Minibinder variants against Rhodobacterales adenylate kinase

A leucine on a loop of Rhodobacterales adenylate kinase marks the binding site. With a second leucine, a proline and a nearby helical tryptophan, it forms a hydrophobic patch bordered by charged residues.

Target sequence: MAGNRIHIFGASGVGTTTLGRALASALETQHFDTDDFYWYPTDPPFRNKRPVGERRRLMEQVFLPRRDWVLSGSIDSWSEGIDHRFTFAVYLTLDTRRRIRRLRAREGWRLQDPAERPKMEAFLEWAAAYDDGLLPGRNRARHLAWADTLDCPVMTLNSGRPVSILVHDVIDTLDQARALA

Starting minibinder, 92 residues: MKLSVEEMIKKVQSGELTAVKATEALKEDYGLSKELIAKIFKALDKLSNNSTDPPEVQAKAYEKELKGYVDDPEIRKLITVSYMKMDEIHGR

Backbone model:
């Protein structure tokens, strides 16, 4: 069955959700975020992790069997039983300085709150270490190694370029792949 | 100056030493290869992804898993507390 089941991944602050939403809109399909499946929907959010079996079952019930969709966010540590559904993947990159600048612009208010500052400083340190490859969770070495295990084509794009250009490049690549089939 | 493993554990638990710094010390001060550290964290991710256990039960499971990778029980505990602290940062 032909279709576009696209996964977009990368470091914190790289813009996977922004690209995912724009790409889904251009392809006239739905965007999904891995965080909505990774976490139970609590207040405050991002507190209670869903076990991987529950994540997979929920994704299967919501969108995985569909012909077309866009999924953004990191899934490399829990993609077993899911990644065979991808028809295409995008590894979105951005240099550490720009990623940290984006994270500070979005959540920098936490540095001004004494209760939040230690947690935000630790988060920025973690995010800045993405290229070093030693950390638990997402890092460059893990993303590259995981991308090598995928059966679908993987395209690398630089998030420093405008989102509309990134969308255009993805669509051009998808059109070329369809022509080869 | 090199801290003892016990001192590092206490400082990670208190937040005085970040999990990032503790992980760097595993390589620089205790000689764990970059490849071994990556294998360890991948294995702990698998346990973390498949569990709803309370933190204290998870910590015991991580230390037990680490017996296949590291002989020193204090280093296993340091890895465990560092991993859990980093996971906490991810959860915000």

All structures and outcomes here are computed, and none has experimental support. Each variant carries replacements in the binder and is compared with the parent sequence, the best design up to that point.

Variant 1. D87K+I89K is predicted to destabilize the complex severely. On binder helix 5, D87 forms a salt bridge with target K49, and I89 rests against target A122 and F123. The lysines only graze these partners. Charge reversal and lost hydrophobic packing are both plausible causes, and their shares cannot be separated. The parent sequence stays.

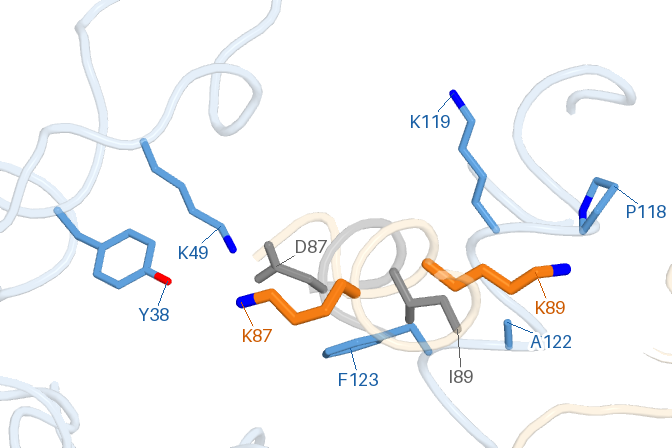
D87K+I89K near target Y38, K49, A122 and F123, with old side chains in gray, new ones in orange and target residues in blue. These views use one predicted model apiece and draw its polar contacts as dashes; a bond that most other predictions lack is treated as absent in the text.

Variant 2. Given P54S+Y62F+H90M, the variant is expected to roughly equal the parent sequence in binding. Binder positions 54 and 62 make no lasting target contact before or after. Loop position 90 trades target Y38 for W126 and G137, apparently an even exchange. None of the replacements is kept.

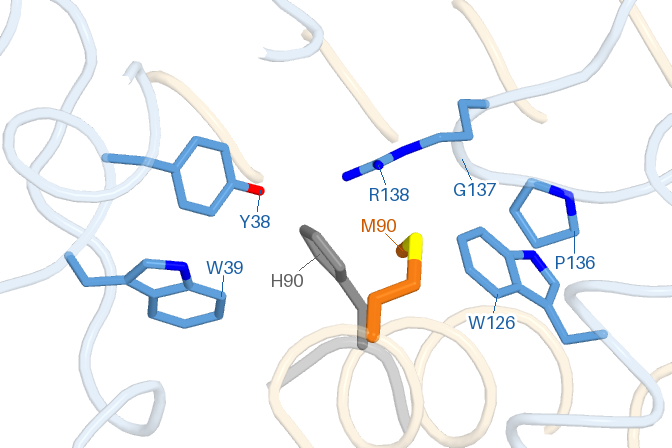
H90M among target Y38, W126, P136 and G137.

Variant 3. When E24Y is applied, predicted contact with the target strengthens. E24, on binder helix 2, sits close to the like charge of target D132. Tyrosine instead hydrogen-bonds to that aspartate and lies against target L134 and L135. A neutral ring with a hydroxyl probably suits this boundary between acidic and hydrophobic surface, even though binder T23 and F41 lose touch with target L134. This variant becomes the parent sequence.

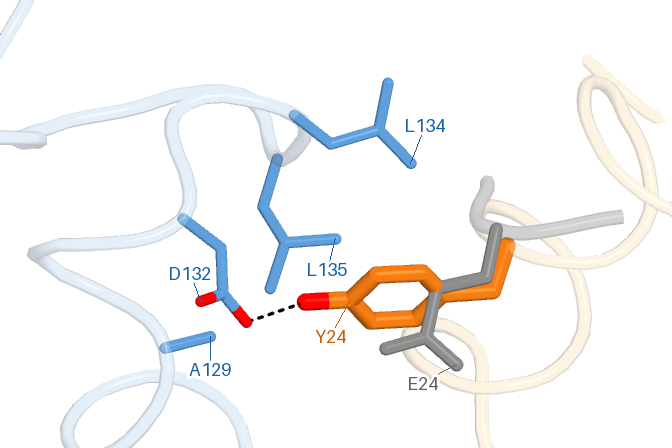
E24Y beside target D132, L134 and L135.

Variant 4. Carrying N49D+R92F, the binder is predicted to attach about as firmly as before. On binder helix 3, D49 keeps the backbone hydrogen bond with target V52 and forms a salt bridge with R55, but loses the bond to the S77 backbone. At the binder's C-terminus, F92 gives up attraction to target E107 and repulsion from R106, settling against W126, P136 and G137. Gains and losses may cancel, and the parent sequence stands.

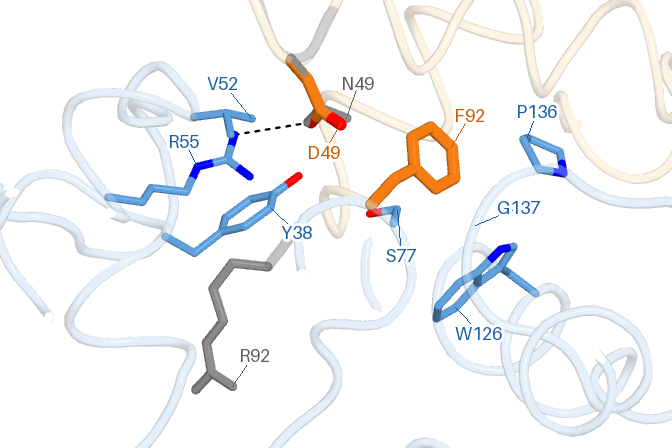
N49D+R92F with target V52, R55, S77, W126 and P136, the old binder overlaid on the new pose.

Variant 5. Y24E+N49Q destabilizes the modelled complex. Glutamate at binder position 24 loses the tyrosine's hold on target D132, L134 and L135. Binder Q49 still hydrogen-bonds to target R55 and S77, but its backbone no longer pairs with V52. Variant 3 suggests that removing the tyrosine is costly, while the effect of glutamine remains uncertain. Both replacements are dropped.

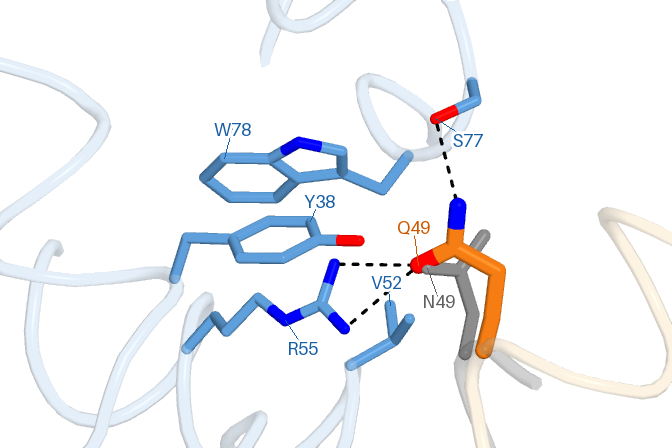
N49Q near target V52, R55 and S77.

Variant 6. Given Y83V+M86F, binding is expected to be about level with the parent sequence. On binder helix 5, valine loses the contact that Y83 makes with target P136. Binder F86 covers target W126 and P136, whereas methionine also reaches L135. The salt bridge from binder D87 to target K49 disappears too. One replacement could be offsetting the other, and neither is carried forward here.

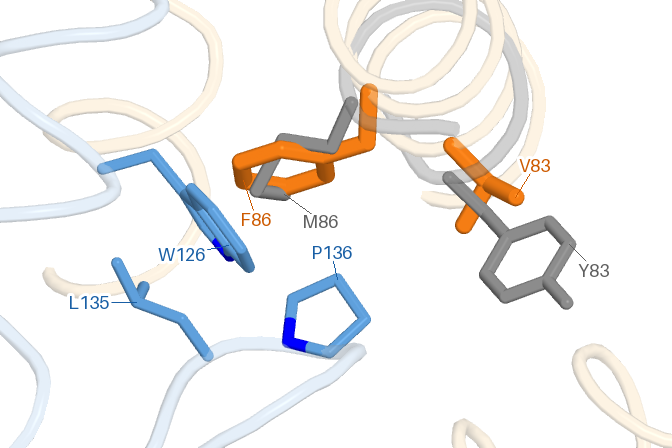
Y83V+M86F beside target W126, L135 and P136.

Variant 7. With K34W+I37Y+D45Q applied, contact with the target is predicted to weaken. All three lie on binder helix 3. W34 still touches target L134 but lacks the lysine's hydrogen bond to the D132 backbone. Binder Y37 loses the isoleucine's contact with target L134, and Q45 reduces the salt bridge with target R142 to a hydrogen bond. Any of these losses could matter. The parent sequence is retained.

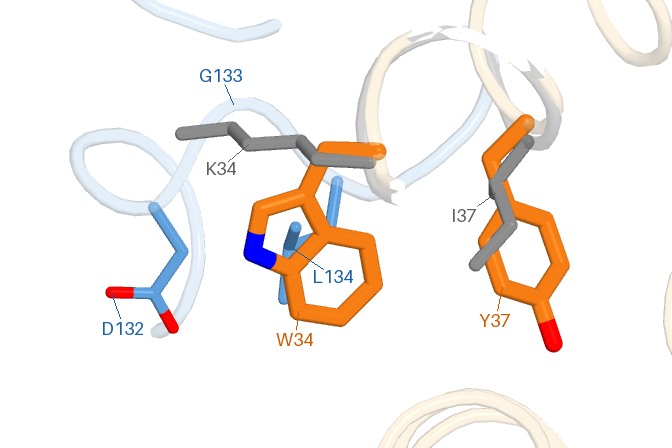
K34W+I37Y by target D132, G133 and L134.

Variant 8. Carrying D45E+M86F, the binder is expected to attach more firmly. Binder E45 preserves the salt bridge with target R142 and adds packing against S77, while binder F86 again meets target W126 and P136. A phenyl ring plausibly fits well against those ring-shaped side chains, but neither replacement is tested alone. Both enter the parent sequence.

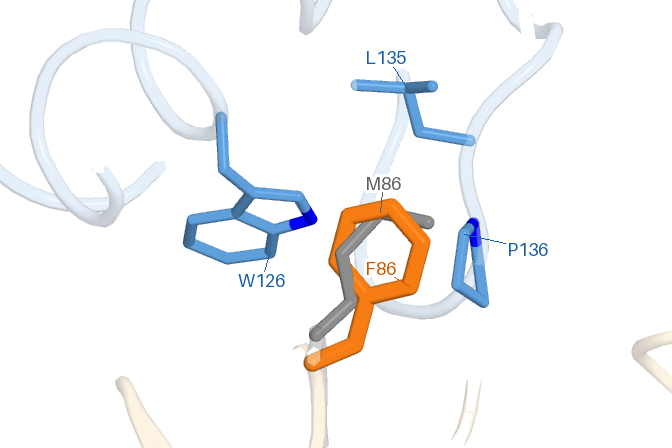
M86F with target W126, L135 and P136.

Variant 9. I89F leaves the predicted stability of the complex essentially unchanged. In this parent sequence, binder I89 touches target A122, and phenylalanine extends the contact to F123 and W126. Binder H90 meanwhile moves from target W126 to Y38. The contacts do not explain why broader packing brings no clear gain. The variant is set aside.

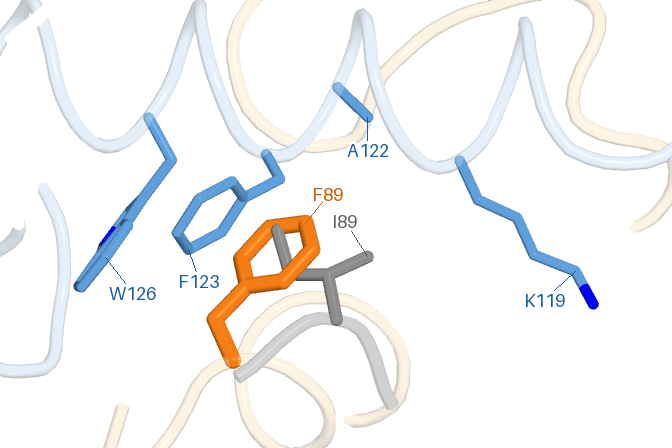
I89F near target A122, F123 and W126, with the old binder superimposed on the new pose.

Variant 10. Given T18K+F86I, the variant is expected to fall short of the parent sequence in binding. Binder loop position 18 exchanges a hydrogen bond and packing with target E125 for a salt bridge, but binder K21 loses its own bridge to that glutamate. Binder I86 retains target P136 and lets go of W126. Competition between the lysines and reduced packing are both possible causes. Neither replacement is kept.

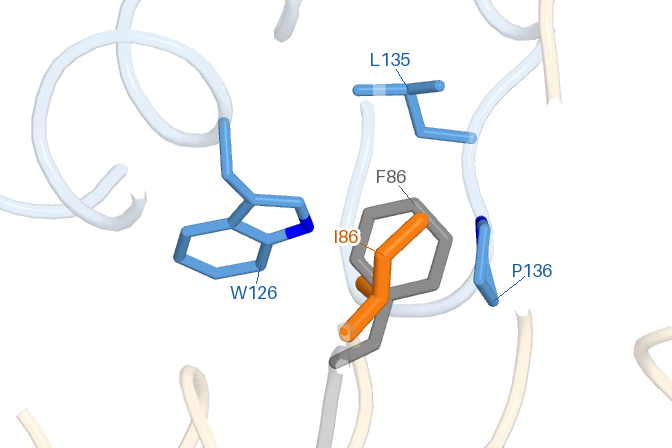
F86I next to target W126, L135 and P136.

Variant 11. When Y24E+N49D is applied, the modelled interaction weakens. Binder E24 only brushes target L134, without the tyrosine's bond to D132 or its packing on L135. Binder D49 again pairs with target R55 and releases the S77 backbone. Since N49D appears tolerated in variant 4, the missing tyrosine is the likelier cause. The parent sequence stays.

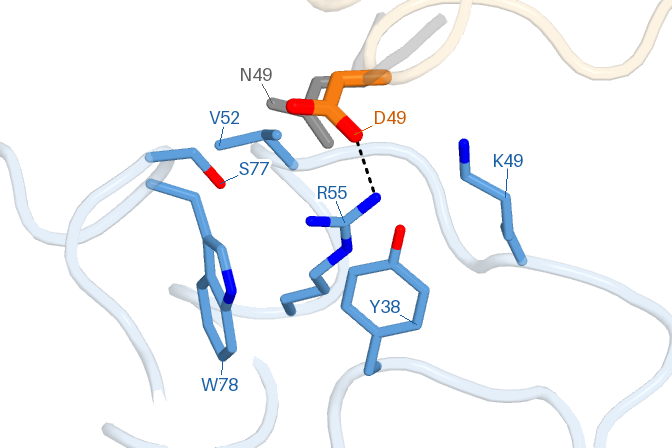
N49D among target K49, V52, R55 and S77.

Variant 12. Carrying I37F+E45D+I89F, the binder is predicted to hold the target more firmly. Binder F37 contacts target L134 as isoleucine does, and binder D45 keeps the glutamate's contacts with target S77 and R142. Binder F89 spreads from target A122 onto F123 and W126. Because I89F alone is neutral in variant 9, the gain seems to need at least one of the other replacements, perhaps through a fuller fit of the ring at position 37. All three pass into the parent sequence.

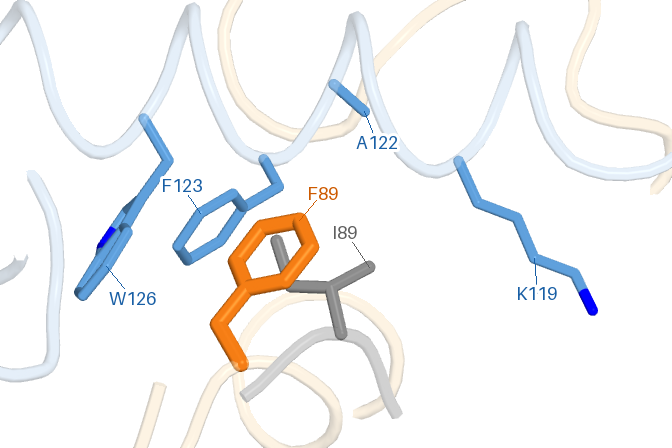
I89F beside target K119, A122, F123 and W126, the old binder overlaid on the new pose.

Variant 13. K21N+R92E is computed to destabilize the complex. On binder helix 2, asparagine loses the lysine's salt bridge and scarcely reaches target E125. At binder position 92, glutamate turns repulsion from target R110 into a salt bridge, does the opposite at E107, and loses backbone hydrogen bonds to S12 and R138. The terminal charge effects may balance, which would point toward K21N. The variant is dropped.

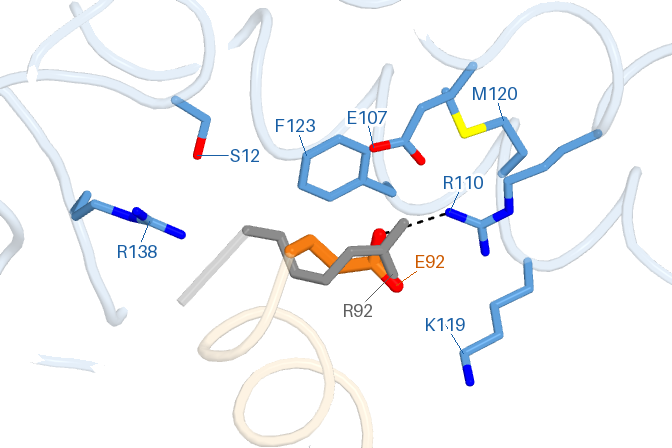
R92E with target S12, E107, R110, F123 and R138.

Variant 14. Given K34L+F86V+G91H, the variant is expected to bind less well than the parent sequence. Binder L34 keeps target L134 but cannot hydrogen-bond to the D132 backbone as lysine does. The smaller binder V86 retains target W126 and P136 but loses L135, which F86 reaches in this parent sequence. Binder H91 engages target F46 and R138 where glycine makes little contact, apparently without making up the difference. The parent sequence stands.

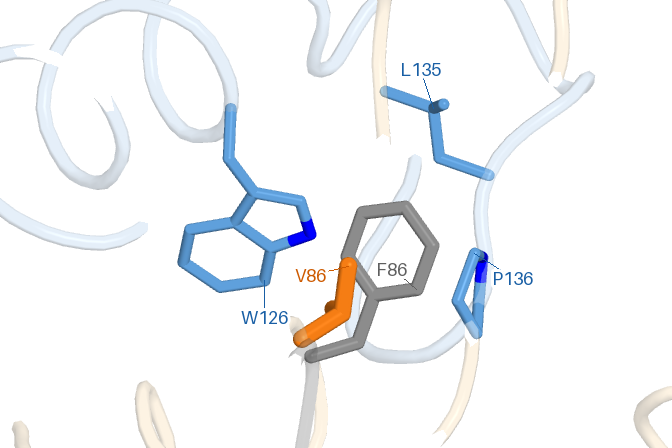
F86V near target W126, L135 and P136.

Variant 15. When F89L+R92E is applied, predicted binding stays about the same. Leucine at binder position 89 covers target A122, F123 and W126 just as phenylalanine does. Binder E92 bridges to target R110 instead of E107 and lies near the like charge of E116. This tolerance supports, without proving, K21N as the main cost in variant 13. Neither replacement is adopted.

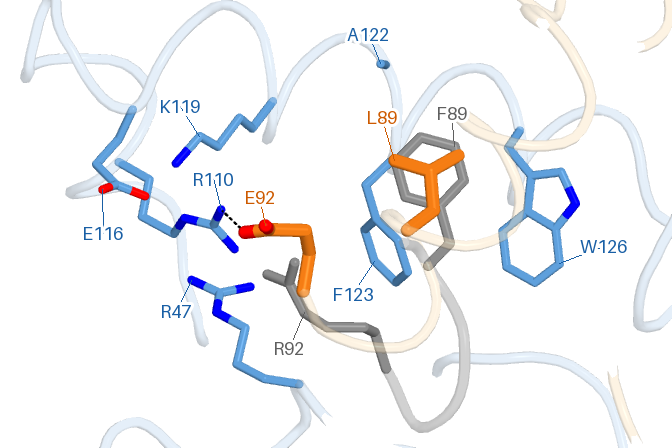
F89L+R92E with target R110, E116, A122, F123 and W126, the old binder superimposed on the new pose.

The best design overall is variant 12, predicted to bind far better than the start. It differs by E24Y+I37F+M86F+I89F, with position 45 back at aspartate.

Final sequence: MKLSVEEMIKKVQSGELTAVKATYALKEDYGLSKELFAKIFKALDKLSNNSTDPPEVQAKAYEKELKGYVDDPEIRKLITVSYMKFDEFHGR

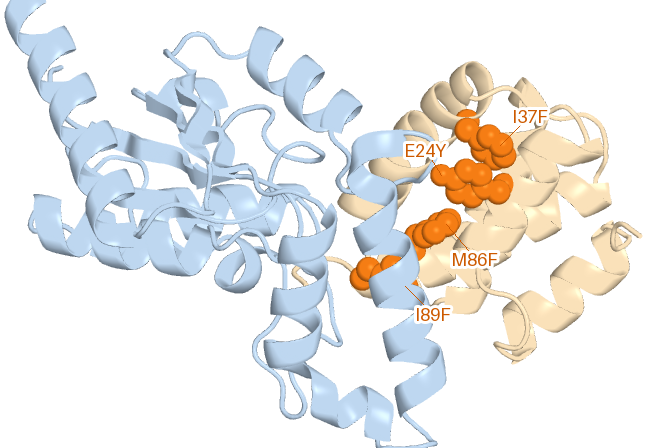
The final complex, with the target in pale blue, the binder in pale orange and side chains that differ from the start as orange spheres.

The predictions favor a binder that covers target W126, L134, L135 and P136 with hydrophobic side chains and complements the surrounding charges. The clearest preference is tyrosine at binder position 24, which packs on the leucines while hydrogen-bonding to target D132. Phenylalanines at binder positions 37 and 86 accompany gains, though only in combinations. Position 89 accepts isoleucine, leucine or phenylalanine against target A122 and its neighbors.

Around this patch, the favored design pairs binder K21 with target E125, binder K34 with the target D132 backbone, and binder D87 with target K49. Either acidic residue at binder position 45 serves target R142, and asparagine or aspartate at 49 serves target V52 and R55. Binder positions 90 and 92 appear permissive. The predictions disfavor glutamate at 24 and, on the evidence of combined replacements, lysines at 87 and 89, smaller branched residues at 86, and removal of the charged partners around the rim.